Swapping side chains on a minibinder for a sulfur carrier protein

The surface our binder covers combines exposed hydrophobic side chains, several arginines and a tail ending in two glycines. It belongs to the molybdopterin synthase sulfur carrier subunit from Chloroflexota, and the binder lays two helices across it.

Target sequence: MKVTVRPFLFIRDALGDQREIEVKLNSSATISDLLTTLRREYGLPDEIPIGRGVFELFHGNEVRNMVILKDGRNIRFLEGMETKLEDGAEIALFPPVVGG

Starting binder, 78 residues: HMSKKQRKQLTEILDDYKTMFEMVPKSEKLEIKIAKKAGASEEKIEAIRKFFKELRRQMKKGKAKLLKMFMEEVKASQ

The predicted pose of the binder on its target:
Amino acid sequence: MKVTVRPFLFIRDALGDQREIEVKLNSSATISDLLTTLRREYGLPDEIPIGRGVFELFHGNEVRNMVILKDGRNIRFLEGMETKLEDGAEIALFPPVVGG
Amino acid sequence: HMSKKQRKQLTEILDDYKTMFEMVPKSEKLEIKIAKKAGASEEKIEAIRKFFKELRRQMKKGKAKLLKMFMEEVKASQ
């Protein structure tokens, strides 16, 4: 399947400064699988330097400081990281706060 | 005093926040609509509103802080 990732602010910078990224995934992929793919294949880092501090995106396998919407719905109202993806889904990634 | 590159960066930050602030109310309306259709209590509806209120508060603080940091970087570059 293919999904479209829409990164915002410094998350977009960390993913190569593209407004939309098409990501190929297995047909049973979840949000967790998407994030693993973004980290492994697109270089999404654990932390992004911002000013004098860092903006932590991941602590081990835990997501930090990142709002994740699937087709306009925050995954906290779905199945969280285990939320299943469908072909053509749109995934928005943005920070609610800025570190430092 | 800002360079062309810095003006473009500022515009992108503001455009991103504009888009993000448009997405969040739409998400809230959708979640409330779904919850009401499912017969959710008034307490659950209010919890959804509180979640999105806190999210907007965090986003406003984040925007203010990012713009402050950007302007400090602009001053340091002069």
């Amino acid at each position: 399947m293919k999904v479209t990732v829409r990164p915002f602010l410094f998350i977009r910078d960390a993913l190569g400064d593209q407004r939309e990224i098409e990501v190929k995934l297995n047909s049973s992929a979840t949000i967790s699988d998407l994030l693993t793919t973004l980290r492994r294949e697109y270089g999404l880092p654990d932390e992004i330097p911002i000013g004098r501090g860092v903006f932590e995106l991941f602590h081990g396998n835990e997501v930090r400081n990142m709002v994740i919407l699937k087709d306009g719905r925050n995954i906290r109202f779905l199945e969280g990281m285990e939320t299943k993806l469908e072909d053509g889904a749109e995934i928005a990634l943005f920070p609610p706060v800025v570190g430092g | 005093h800002m360079s062309k590159k810095q003006r473009k960066q500022l515009t992108e930050i503001l455009d991103d926040y504009k888009t993000m602030f448009e997405m969040v109310p739409k998400s809230e309306k959708l979640e409330i609509k779904i919850a009401k259709k499912a017969g959710a209590s008034e307490e659950k509806i209010e919890a959804i509103r509180k979640f999105f209120k806190e999210l907007r508060r965090q986003m406003k603080k984040g925007k203010a802080k990012l713009l402050k940091m950007f302007m400090e970087e602009v001053k340091a570059s002069q």

Every structure here is computed, and the effect of each swap is inferred from a prediction rather than measured. Each trial changes a binder residue and is compared with the working design, the best one so far.

Which direction does the predicted affinity move with p.Asp16Glu?

Result: Sharply downward, so Asp16 stays. In the binder's first helix, Asp16 rests against target Phe8 and Leu9, hydrogen-bonds to the Leu9 backbone and forms a salt bridge with target Arg12. Glutamate keeps all of this, so the contacts don't explain the drop. Its extra methylene may be hard to accommodate.

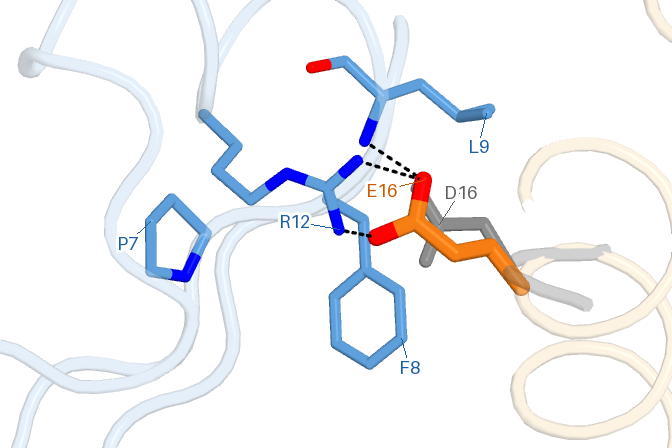
p.Asp16Glu beside target Phe8, Leu9 and Arg12, with the old side chain gray, the new one orange and target residues blue. Dashes in these pictures mark polar contacts in a single prediction; the description keeps to bonds found in a majority of the models.

If we bring in p.Met20Ile, does the modelled binder hold on any differently?

Result: Yes, it holds on better, and Ile20 joins the working design. Both side chains reach from the first helix to target Phe8, Leu9 and Phe94. Binder Met23 gains contact with target Ala92 and Phe94, while binder Gln58 loses target Pro96. The stiffer, branched isoleucine may seat the helix more snugly on this hydrophobic patch.

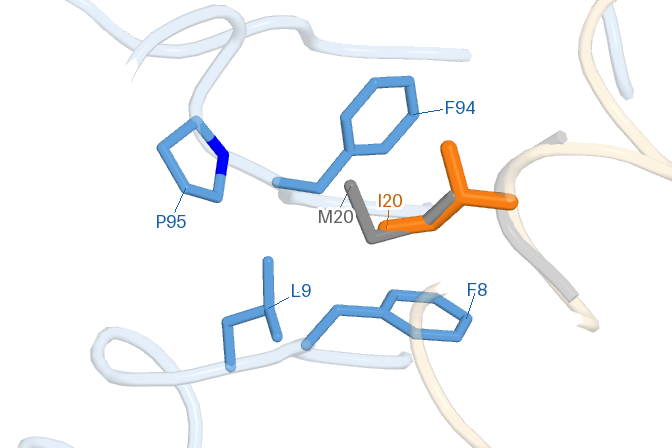
p.Met20Ile with target Phe8, Leu9 and Phe94.

Would p.Phe51Tyr be predicted to mature affinity?

Result: No, affinity stays about flat, and we keep Phe51. Its ring, on the second helix, lies against target Asn74, Arg76 and Phe77. Tyrosine keeps the latter two and hydrogen-bonds to Asn74, while binder Leu55 meets target Pro96. The new bond may merely replace one made with water.

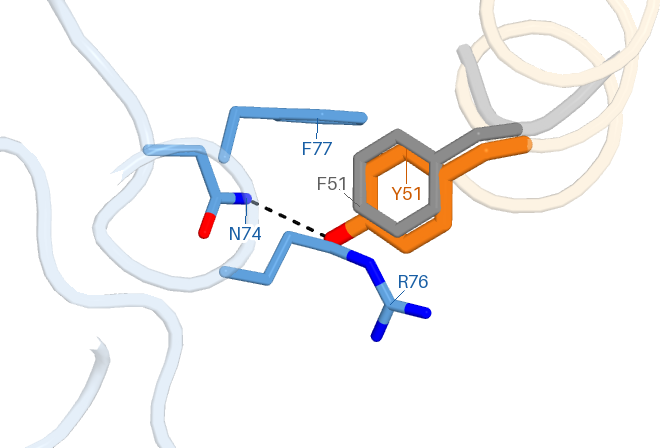
p.Phe51Tyr with target Asn74, Arg76 and Phe77.

Which way does p.Ile20Lys send the expected affinity?

Result: Far downward, so Ile20 remains. Isoleucine nestles among target Phe8, Leu9 and Phe94, but with lysine the prediction cannot place the binder reliably, leaving no new contacts to read. Burying a charge among these hydrophobic groups is probably too costly.

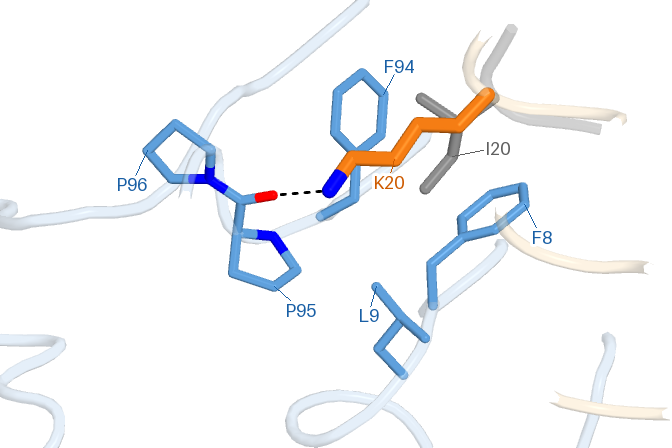
p.Ile20Lys with target Phe8, Leu9 and Phe94.

With p.Asp16Trp, is the binder predicted to grip any differently?

Result: Yes, it loses much of its hold, and the swap is dropped. Tryptophan touches target Phe8, Leu9 and Phe94 but gives up aspartate's hydrogen bond and salt bridge. Binder Tyr17 also loses target Leu9, and binder Thr19 and Ile20 lose target Phe8, suggesting that the bulky ring displaces its neighbors.

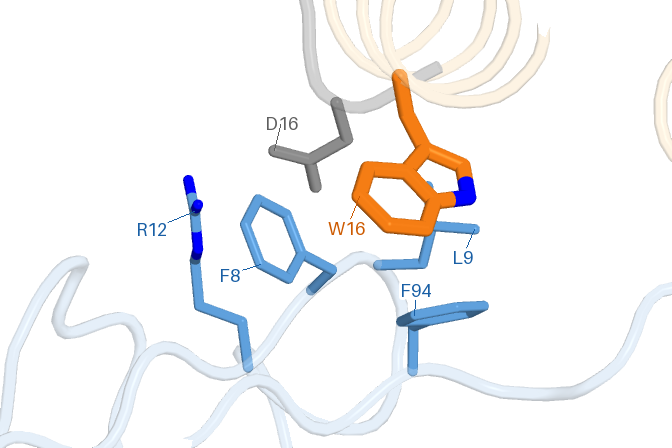
p.Asp16Trp with target Phe8, Leu9, Arg12 and Phe94.

Does p.Leu66Met count as affinity-maturing in the model?

Result: No, affinity is essentially level, so Leu66 stays. From the second helix, leucine touches Val98 in the target's tail. Methionine keeps that contact and also reaches target Phe10, but either hydrophobic side chain seems to serve.

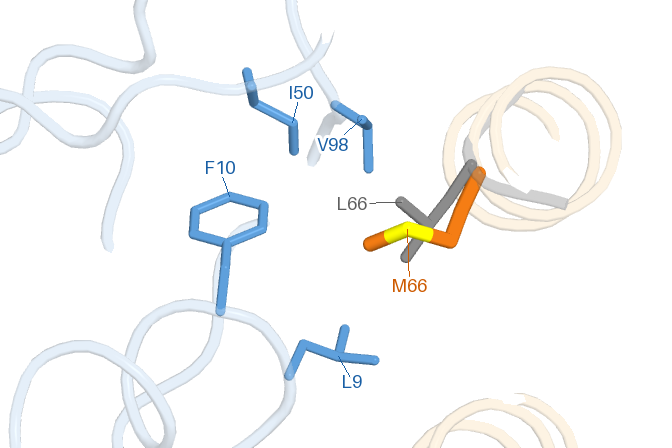
p.Leu66Met with target Phe10 and Val98.

Where does the computed affinity go with p.Ser27Phe?

Result: Steeply down, and we retain Ser27. This small first-helix residue hydrogen-bonds to the backbone of target Gly72. Phenylalanine trades that bond for contact with target Leu69 and Gly72. Binder Ile20 loses target Leu9, binder Met23 loses target Phe8 and Ala92, and binder Glu12 comes near the like-charged target Asp17. The ring probably wedges the helix out of position.

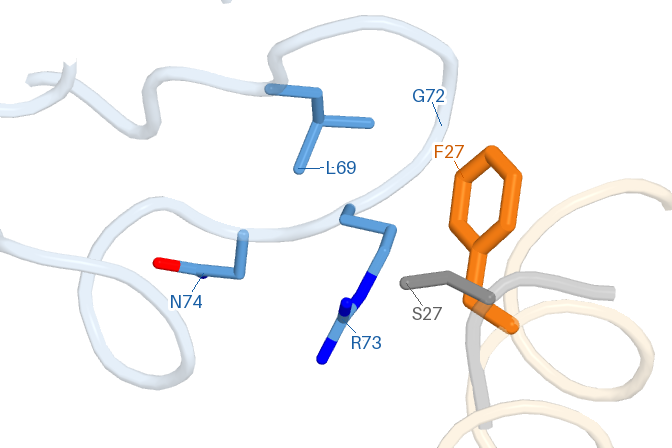
p.Ser27Phe with target Leu69 and Gly72.

If we introduce p.Met59Val, does the predicted hold change?

Result: Yes, it improves, and Val59 enters the working design alongside Ile20. Methionine, in the second helix, leans on target Phe94 and Pro96. Valine lets go of Phe94 but keeps Pro96 and forms a backbone-to-backbone hydrogen bond with it, a bond also seen in the starting design. Binder Met23 gains target Leu69. Perhaps the shorter side chain lets the backbones settle together.

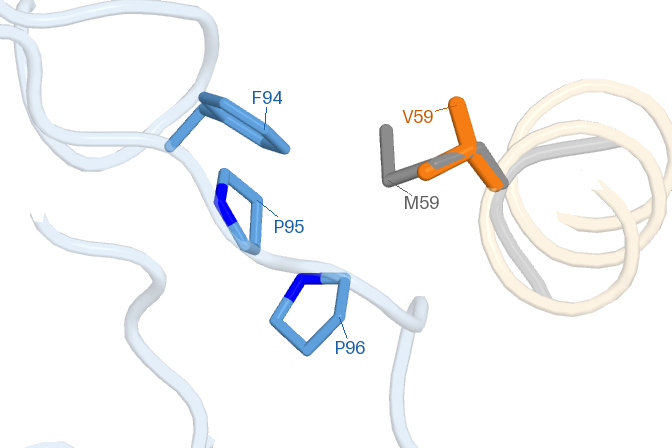
p.Met59Val with target Phe94, Pro95 and Pro96.

Would we expect p.Glu22Arg to mature affinity?

Result: No, predicted affinity hardly moves, and Glu22 is kept. Neither side chain at this first-helix position makes lasting contact with the target, which likely explains why reversing the charge matters so little.

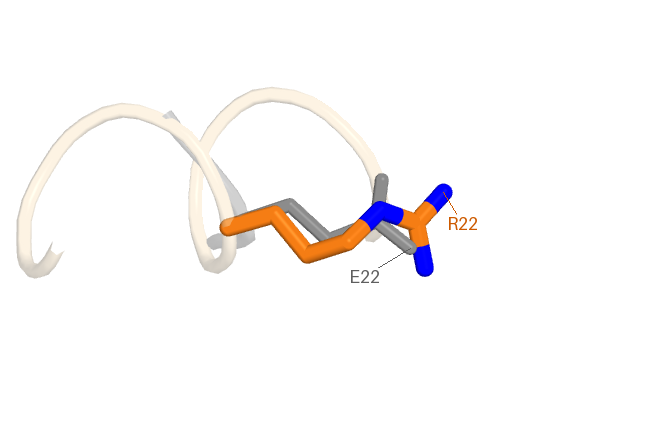
p.Glu22Arg, with no target residue close enough to draw.

Which direction does the modelled affinity take with p.Lys65Gln?

Result: Neither; it stays roughly put, as does the working design. Lys65, on the second helix, only grazes target Val98, Gly99 and Gly100, and glutamine grazes just Val98. Such light contact with the tail appears to contribute little.

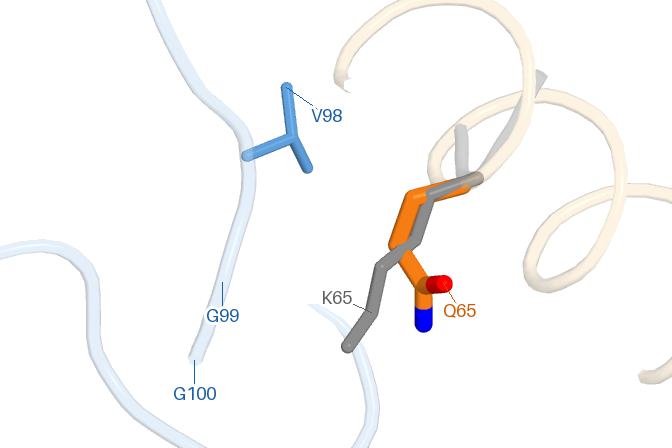
p.Lys65Gln with target Val98, Gly99 and Gly100.

Does the binder's expected hold change with p.Leu30Thr?

Result: Not really, so we keep Leu30. Leucine and the smaller, more polar threonine both lean from the first helix against target Arg73. This contact does not seem to require a large hydrophobic group.

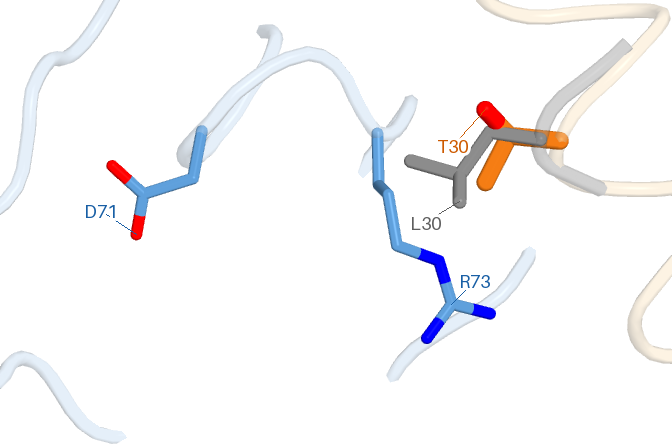
p.Leu30Thr with target Asp71 and Arg73.

With Val59 now in place, would p.Asp16Trp be predicted to mature affinity?

Result: No, it erodes affinity severely, and Asp16 stays. This time tryptophan lies against target Leu9 and Arg12, without aspartate's Phe8 contact, hydrogen bond or salt bridge. Binder Met23 loses target Leu69 and Ala92, and binder Leu66 loses target Val98. Taken with the glutamate result, this suggests a site that needs both short reach and negative charge.

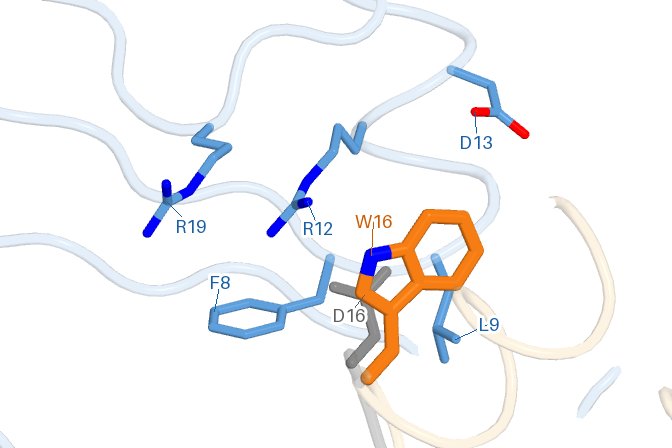
p.Asp16Trp with target Phe8, Leu9 and Arg12.

Which way does predicted affinity move with p.Glu12Ser?

Result: Nowhere much, and Glu12 remains. In the binder's first helix, this glutamate only brushes the target's Arg12 and Arg19. Serine hydrogen-bonds to target Arg12, and binder Lys65 settles against target Val98. A bond at the interface's edge probably gains little because water competes for it.

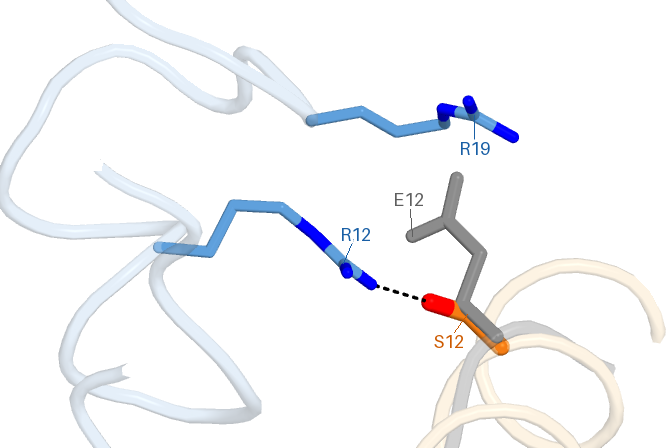
Binder p.Glu12Ser with target Arg12 and Arg19.

If we put in p.Met23Leu, does the modelled grip differ?

Result: Not appreciably, so Met23 is retained. Methionine stretches from the first helix across target Phe8, Leu69, Ala92 and Phe94. Leucine touches only Phe8, and binder Phe51 loses target Asn74. The contacts don't explain why so much can go at so little cost.

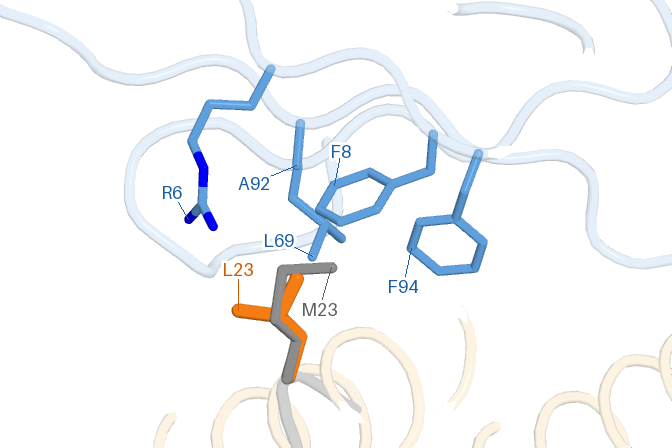
p.Met23Leu with target Phe8, Leu69, Ala92 and Phe94.

Is p.Asp15His an affinity-maturing change, as computed?

Result: No, affinity is about the same, and we keep Asp15. Although it sits beside Asp16 in the first helix, it has no stable target partner, and histidine merely skims target Arg19. Adjacent helical residues point different ways, so their roles can differ greatly.

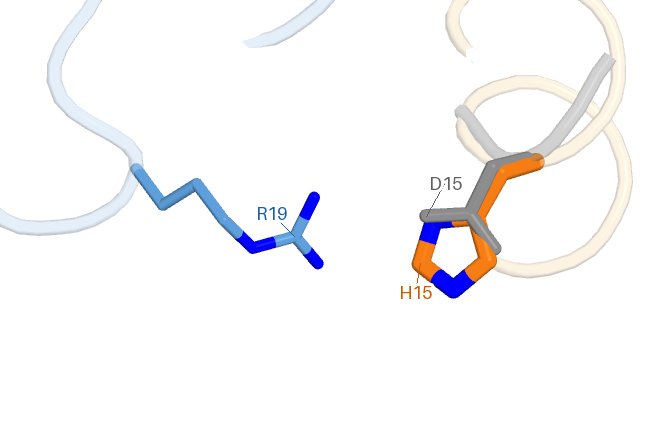
p.Asp15His with target Arg19.

Where does p.Thr19Arg take the expected affinity?

Result: It stays about where it was, and Thr19 is kept. Both side chains touch target Phe8 from the first helix, but arginine also brings positive charge near the target's Arg6 and Arg19. Flexibility and surrounding water may soften the repulsion.

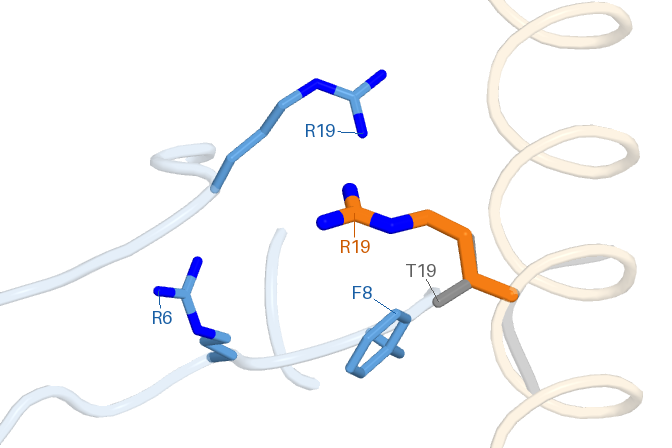
Binder p.Thr19Arg with target Arg6, Phe8 and Arg19.

With p.Glu31Lys, is the binder predicted to hold on any differently?

Result: Yes, its hold weakens greatly, so Glu31 stays. This first-helix glutamate forms a salt bridge with target Arg73 and lies against target Phe77. Lysine keeps the Phe77 contact but cannot pair with arginine, and binder Met23 loses target Leu69. Charge reversal probably hurts here because it breaks an established pair.

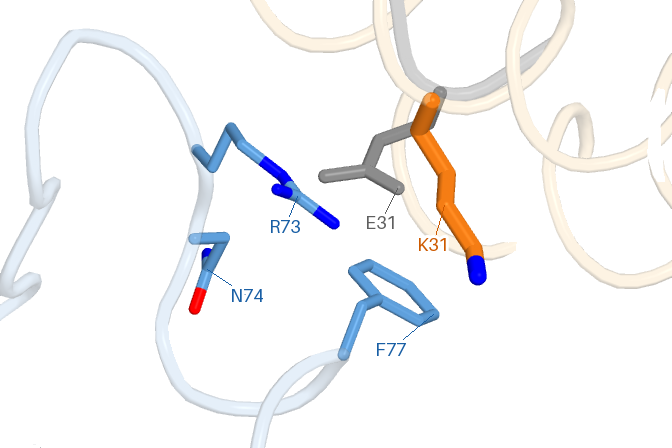
p.Glu31Lys with target Arg73, Asn74 and Phe77.

The best design overall is p.Met20Ile+p.Met59Val, which is predicted to bind better than the starting design and has a confidently modelled interface.

Final binder: HMSKKQRKQLTEILDDYKTIFEMVPKSEKLEIKIAKKAGASEEKIEAIRKFFKELRRQVKKGKAKLLKMFMEEVKASQ

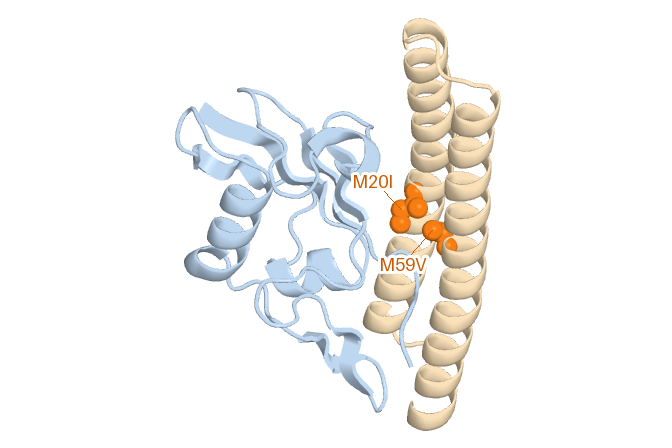
The final complex, with the target pale blue, the binder pale orange and side chains that differ from the start as orange spheres.

So what does this target want from a binder? The predictions favor a hydrophobic center flanked by well-placed polar groups. On the first helix, they favor aspartate at 16 for target Arg12 and the Leu9 backbone, isoleucine at 20 for target Phe8, Leu9 and Phe94, small serine at 27 for the target's Gly72 backbone, and glutamate at 31 for target Arg73. On the second helix, they favor compact valine at 59 against target Pro96.

Elsewhere the predictions leave room. Either aromatic residue tried at binder position 51 suits the surface around target Phe77, methionine or leucine serves at 23 and 66, and binder positions 12, 15, 19, 22, 30 and 65 tolerate the swaps tested. What they disfavor is a longer or bulkier side chain at 16, a large ring at 27, and positive charge at 20 or 31.